Reading a nanobody interface on an FeoC domain

The binder covers a surface formed by two helical stretches and a short loop, where charged side chains flank exposed hydrophobic ones. The target is an HTH-type FeoC domain-containing transcriptional regulator from unclassified Desulfobulbaceae, and the binder is a nanobody. Every structure and binding outcome here comes from computation, and none from measurement.

Target sequence: MCRSDNIQHVLKILAKNAVDSIRPDLMESVDIADKLNISLAETKQLLWGMRGMGIIECSMEVDYSLITQQGFKQMSC

Starting nanobody: EVQLVESGGGLVQAGGSLRLSCVASGIDIDDIMIAWYRQPPGNERDWVATIGRRSPYPADSVKGRFTVSRDNAKNTLYLQMNSLEPEDTATYYCWDLDTDIWGQGTLVTVSS

Numbering is sequential along each chain, without an antibody scheme. At the outset, the binder's CDR1 and CDR3 face the target helix bearing Lys12 and Lys16. CDR2 reaches the target's Val19, Asp20 and Ile22, while framework residues cover the helix from Gln69 to Ser76. Each mutant is made from, and compared with, the current lead, initially this starting nanobody.

1. Can we order p.Asp98Glu without worrying about losing binding? Prediction: yes, binding should hold steady. Asp98, in the binder's CDR3, forms a salt bridge with the target's Lys16. The longer glutamate keeps the charge but finds no stable partner, which suggests that this design can spare the bridge. The lead stays unchanged.

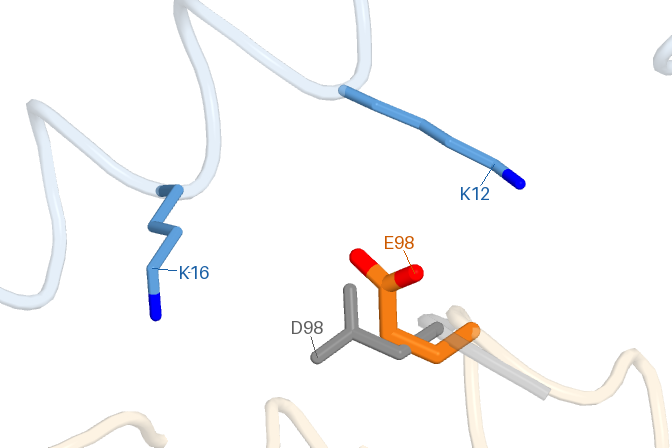
The p.Asp98Glu replacement near target Lys12 and Lys16, with the old side chain gray, the new one orange and target residues blue. Each close-up shows one of several predicted models, with close polar atoms joined by dashes; some don't hold up in repeat predictions, and the text doesn't count them.

2. Would p.Arg53Tyr bind more weakly than the current lead, or more strongly? Prediction: more weakly, most likely. CDR2's Arg53 rests against the target's Asp20 and hydrogen-bonds to it through its own backbone. With tyrosine, the complex cannot be modelled reliably. A positive side chain may suit this acidic neighbour better than a ring does.

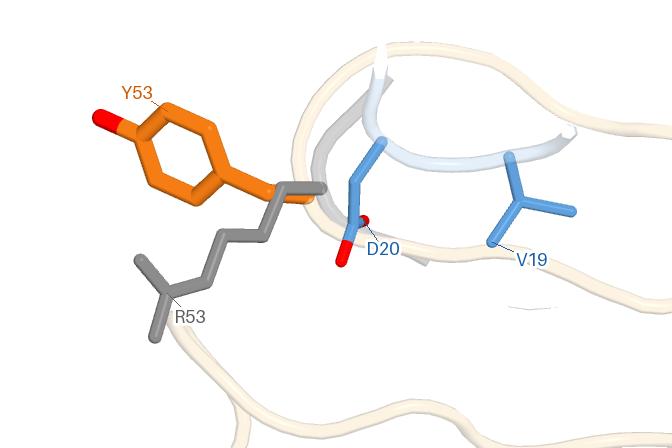
The p.Arg53Tyr replacement beside target Val19 and Asp20.

3. Is p.Gly52Ser + p.Leu97Phe favourable or unfavourable for binding? Prediction: unfavourable. In the lead, CDR2's Gly52 only grazes the target's Val19 and Asp20, while CDR3's Leu97 lies against target Met75 and makes a backbone hydrogen bond to Lys12. The mutant's placement is uncertain, and neither replacement can be blamed separately.

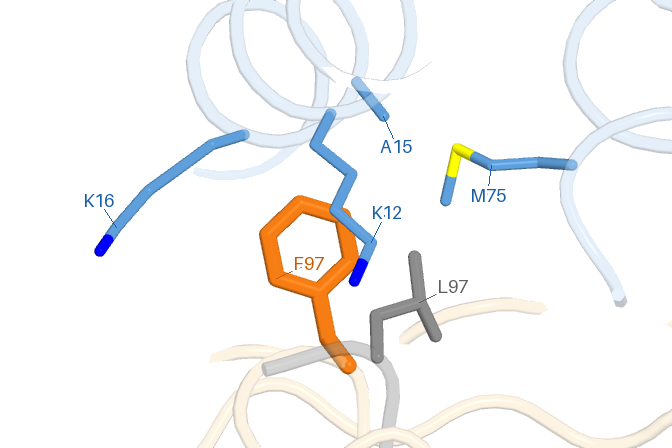
The p.Leu97Phe replacement among target Lys12, Ala15, Lys16 and Met75.

4. What does p.Gly52Val + p.Arg54Met do to the interaction? Prediction: it loosens it. Arg54, also in CDR2, pairs backbone to backbone with the target's Val19 and leans on Asp20 and Ile22. Adding a branched side chain and removing a positive charge might each disturb this loop, but no dependable structure emerges to decide.

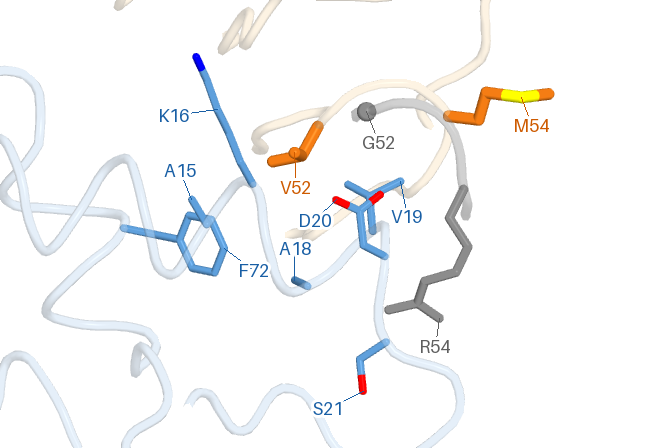
The p.Gly52Val + p.Arg54Met replacements near target Val19, Asp20 and Ser21.

5. Which direction does binding move with p.Gly52Tyr? Prediction: nowhere; it stays about flat. The tyrosine settles against the target's Val19 and Asp20, and the binder's Arg45, Ser55 and Tyr57 pick up contacts. Meanwhile, binder Arg53 releases Asp20 and Thr50 leaves target Phe72. Gains and losses appear to cancel, so the starting design remains the lead.

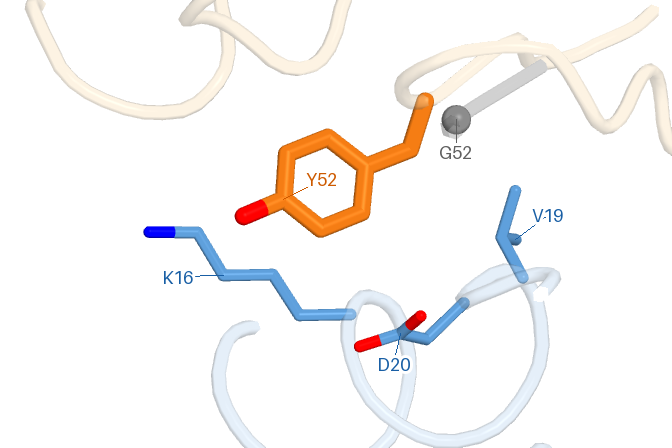
The p.Gly52Tyr replacement beside target Lys16, Val19 and Asp20.

6. Would p.Met33Ile + p.Tyr57Leu be a step backward? Prediction: no, a large step forward. In CDR1, isoleucine keeps methionine's contacts with the target's Lys16 and Val19 but gives up Ala15. In CDR2, leucine keeps tyrosine's contact with target Phe72 but gives up Ala18. Elsewhere, binder Leu97 now meets target Lys16, and binder Asp100 forms a salt bridge with Lys12. The binder's Pro58 loses its hydrogen bond to Gln69, and its Trp95 leaves Ser76. Compact hydrophobic side chains may let the binder seat better, though neither replacement is tested alone. This mutant becomes the current lead.

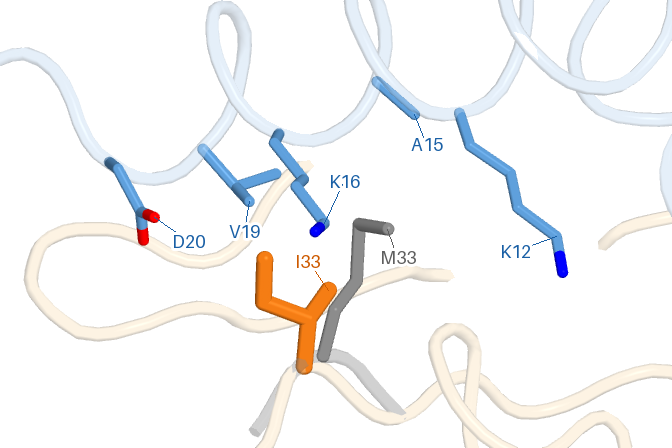
The p.Met33Ile replacement among target Ala15, Lys16, Val19 and Asp20.

7. Can we order p.Trp95Tyr without risking binding? Prediction: no, binding likely drops. CDR3's Trp95 lies against the target's Met75, whereas the smaller tyrosine merely brushes Lys12 and Ser76. Binder Leu97 also stops nestling against target Lys12 and Lys16. The broad indole probably both covers the methionine and supports its own loop.

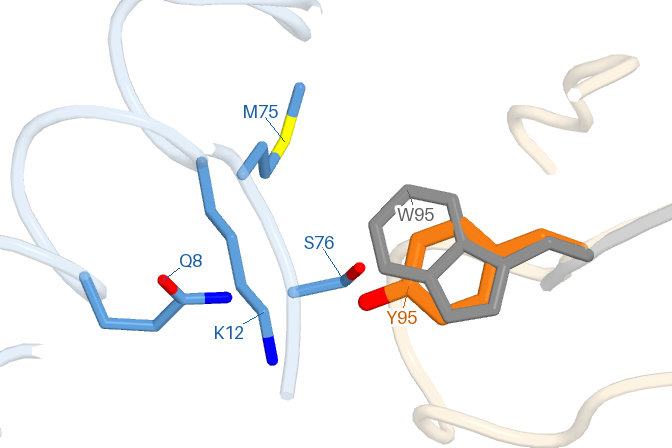
The p.Trp95Tyr replacement near target Lys12, Met75 and Ser76.

8. Would p.Leu97Glu bind more weakly or more strongly? Prediction: much more weakly, most likely. Glutamate keeps the backbone hydrogen bond to the target's Lys12 and still touches Lys12 and Met75. However, it loses Lys16, as does the binder's Asp98. An acid looks attractive between lysines, but this spot seems to offer their greasy stems and a methionine, which suit leucine better.

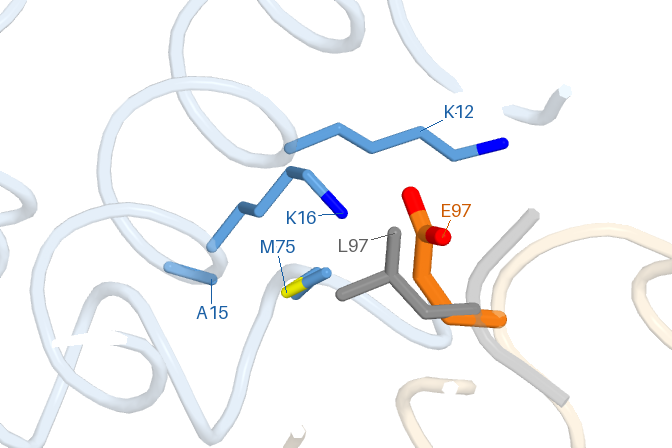
The p.Leu97Glu replacement among target Lys12, Ala15, Lys16 and Met75.

9. Is p.Gly52Met + p.Leu97Asp favourable or unfavourable? Prediction: strongly unfavourable. Methionine fills a position that hardly meets the target, and aspartate removes the leucine lying against target Lys12, Lys16 and Met75. No trustworthy arrangement results. The outcome echoes the glutamate mutant, but the methionine may contribute too.

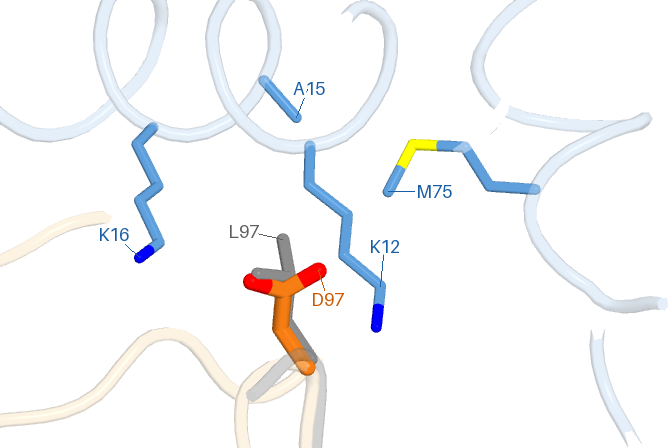
The p.Leu97Asp replacement, overlaid on the earlier design's pose, near target Lys12, Lys16 and Met75.

10. What does p.Asp100Asn do to the interaction? Prediction: it loosens it. CDR3's Asp100 loses its salt bridge with the target's Lys12, and asparagine only skims Cys77. Binder Trp95 regains target Ser76, evidently without making up the loss. Since the two side chains have similar shapes, the charge is probably what matters.

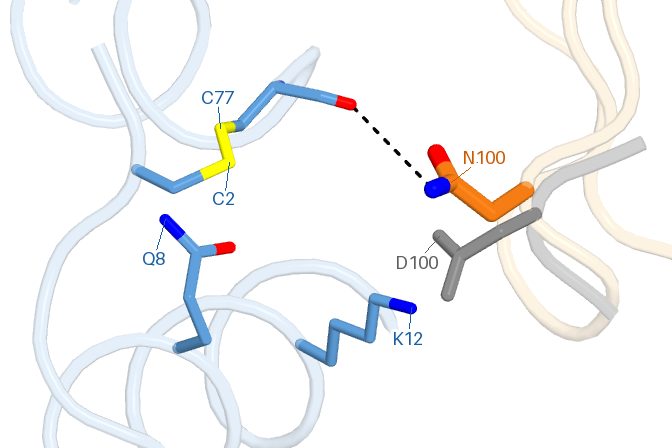
The p.Asp100Asn replacement near target Gln8, Lys12 and Cys77.

11. Which way does binding move with p.Gly52Met + p.Arg54Trp? Prediction: sharply downward. Both replacements put large hydrophobic groups into CDR2, where Gly52 skims the target's Val19 and Asp20 and Arg54 rests on Asp20 and Ile22. The modelled docking is too uncertain for contacts to explain the loss or apportion it.

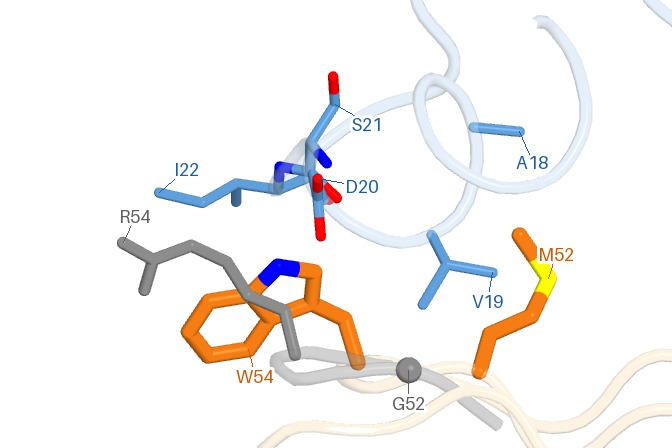
The p.Gly52Met + p.Arg54Trp replacements near target Val19, Asp20, Ser21 and Ile22.

12. Would p.Arg53Glu + p.Leu97Phe be a step backward? Prediction: yes, binding worsens. Glutamate keeps the backbone hydrogen bond to the target's Asp20, but turns a salt bridge into a meeting of like charges. Phenylalanine retains target Lys12 and Met75 while exchanging Lys16 for Ala15. Binder Trp95 reaches Ser76 again, yet Asp98 and Asp100 lose their bridges to the target lysines. Either replacement could be responsible.

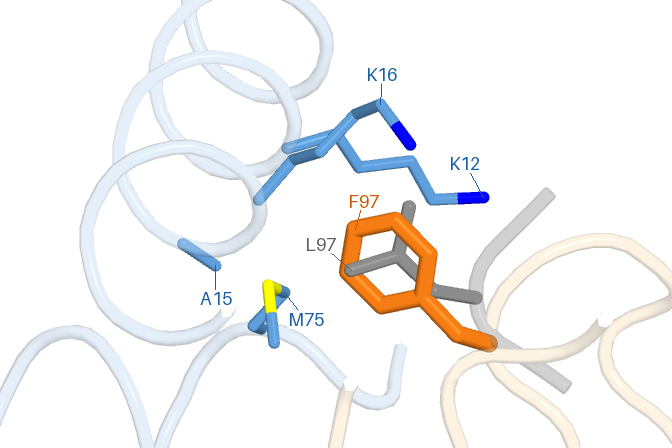
The p.Leu97Phe replacement beside target Lys12, Ala15, Lys16 and Met75.

13. Can we order p.Asp98Ser without worrying about binding? Prediction: no, binding likely falls. Serine cannot form the salt bridge with the target's Lys16 and makes no lasting contact, and binder Leu97 loses that lysine too. Glutamate gave up the bridge harmlessly in the starting design, so the cost here may reflect the missing charge or the newer Leu97 contact.

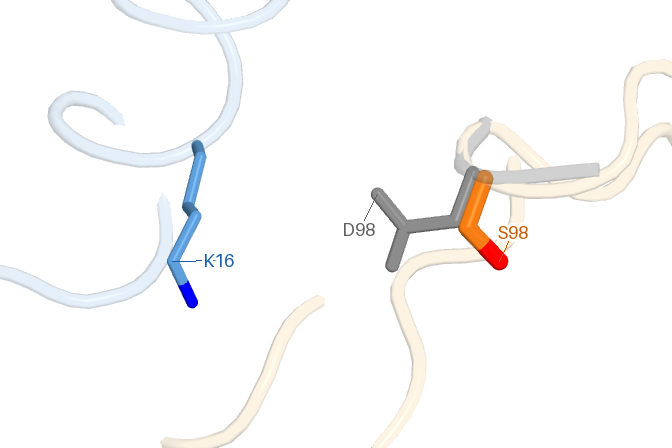
The p.Asp98Ser replacement near target Lys16.

14. Would p.Ser55Arg bind more weakly or more strongly? Prediction: more strongly, most likely. CDR2's Ser55 scarcely reaches the target's Val19. Arginine hydrogen-bonds to the backbone of target Ala18 and Ser21, pairs its own backbone with that of Val19, and lies along Val19 and Pro24. Its length and hydrogen-bond donors seem well matched to exposed carbonyls where the helix ends. This mutant becomes the current lead.

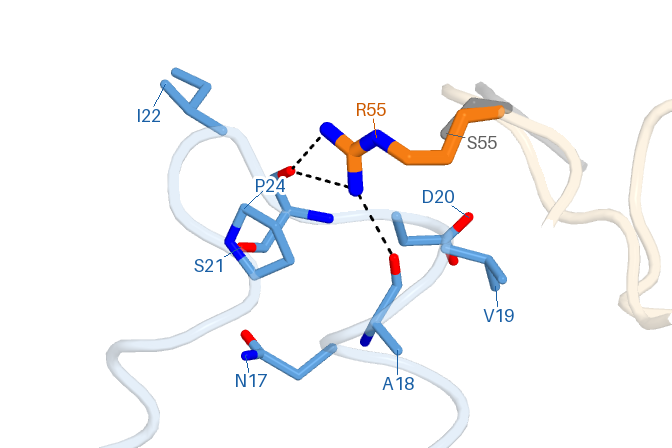
The p.Ser55Arg replacement among target Ala18, Val19, Ser21 and Pro24.

15. Is p.Asp98Trp favourable or unfavourable? Prediction: unfavourable. Tryptophan trades the salt bridge to the target's Lys16 for a glancing touch on Lys12, and binder Leu97 again loses Lys16. Small and large neutral residues now fare alike, suggesting that charge matters more here than size.

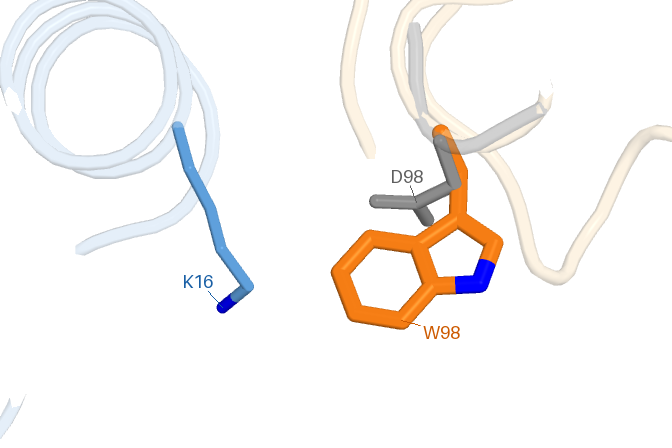
The p.Asp98Trp replacement near target Lys16.

16. What does p.Gly52Ser do to the interaction? Prediction: it loosens it. Serine sits against the target's Val19 and Asp20 and hydrogen-bonds to both, and binder Arg55 and Leu57 gain contacts with Val19. However, binder Arg53 lets go of Asp20, and Arg54 loses its backbone pairing with Val19. As with tyrosine, a side chain here seems to win contacts at its neighbours' expense, this time at a net cost.

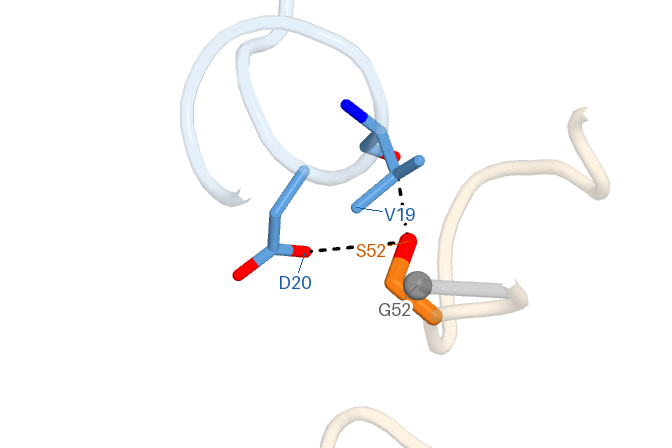
The p.Gly52Ser replacement beside target Val19 and Asp20.

17. In which direction does binding move with p.Thr50Asn + p.Arg53Phe? Prediction: steeply downward. In the lead, CDR2's Thr50 touches the target's Val19, and Arg53 holds Asp20. The mutant has no reliable placement. A more polar residue beside valine and a ring beside aspartate are both plausible mismatches, but their effects cannot be separated.

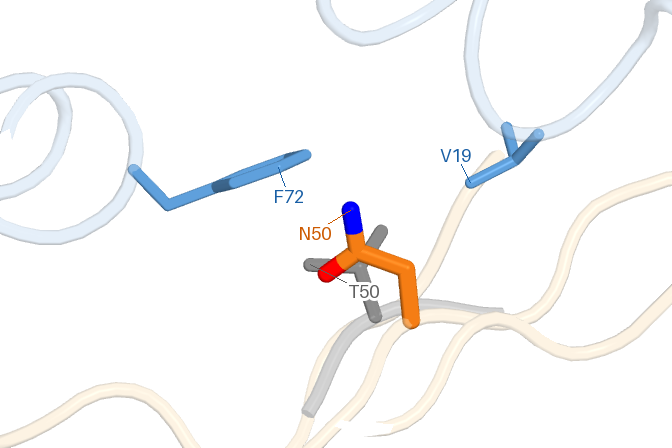
The p.Thr50Asn replacement near target Val19 and Phe72.

The best design overall carries p.Met33Ile + p.Ser55Arg + p.Tyr57Leu. It is predicted to bind far better than the starting nanobody, and its interface is modelled with confidence.

Final nanobody: EVQLVESGGGLVQAGGSLRLSCVASGIDIDDIIIAWYRQPPGNERDWVATIGRRRPLPADSVKGRFTVSRDNAKNTLYLQMNSLEPEDTATYYCWDLDTDIWGQGTLVTVSS

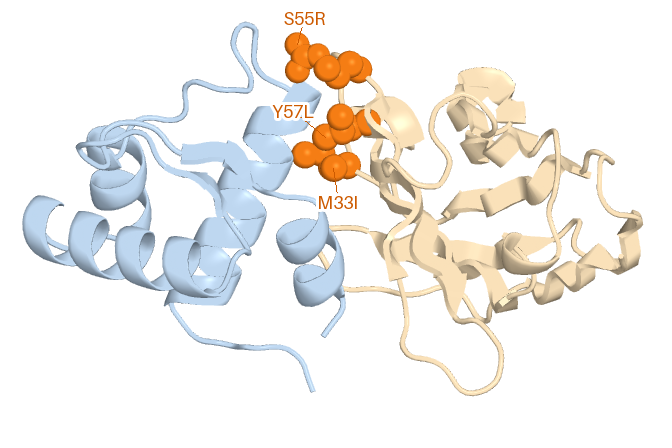
The whole final complex, with the target pale blue, the binder pale orange and side chains that differ from the start shown as orange spheres.

What, then, does this target want? The predictions favour hydrophobic cover at the centre: binder Ile33 against target Lys16 and Val19, together with Leu57 against Phe72, and Trp95 and Leu97 against Met75. They favour acids at binder positions 98 and 100, facing target Lys16 and Lys12. Around the target's Asp20 and the loop after it, they favour an arginine-rich CDR2, with the clearest evidence for Arg55 and its backbone hydrogen bonds. The binder's framework residues Tyr37, Glu44, Trp47, Asp60 and Trp102 cover the helix from Gln69 to Ser76, though none is varied here.

The predictions argue against an acid at binder position 97, a smaller ring at 95, and neutral residues at 98 or 100. No mutant that replaces Arg53 or Arg54 keeps pace with its lead, although most carry another change as well. Glycine remains the preferred choice at 52, where tyrosine only breaks even and the contacts a side chain adds tend to displace others.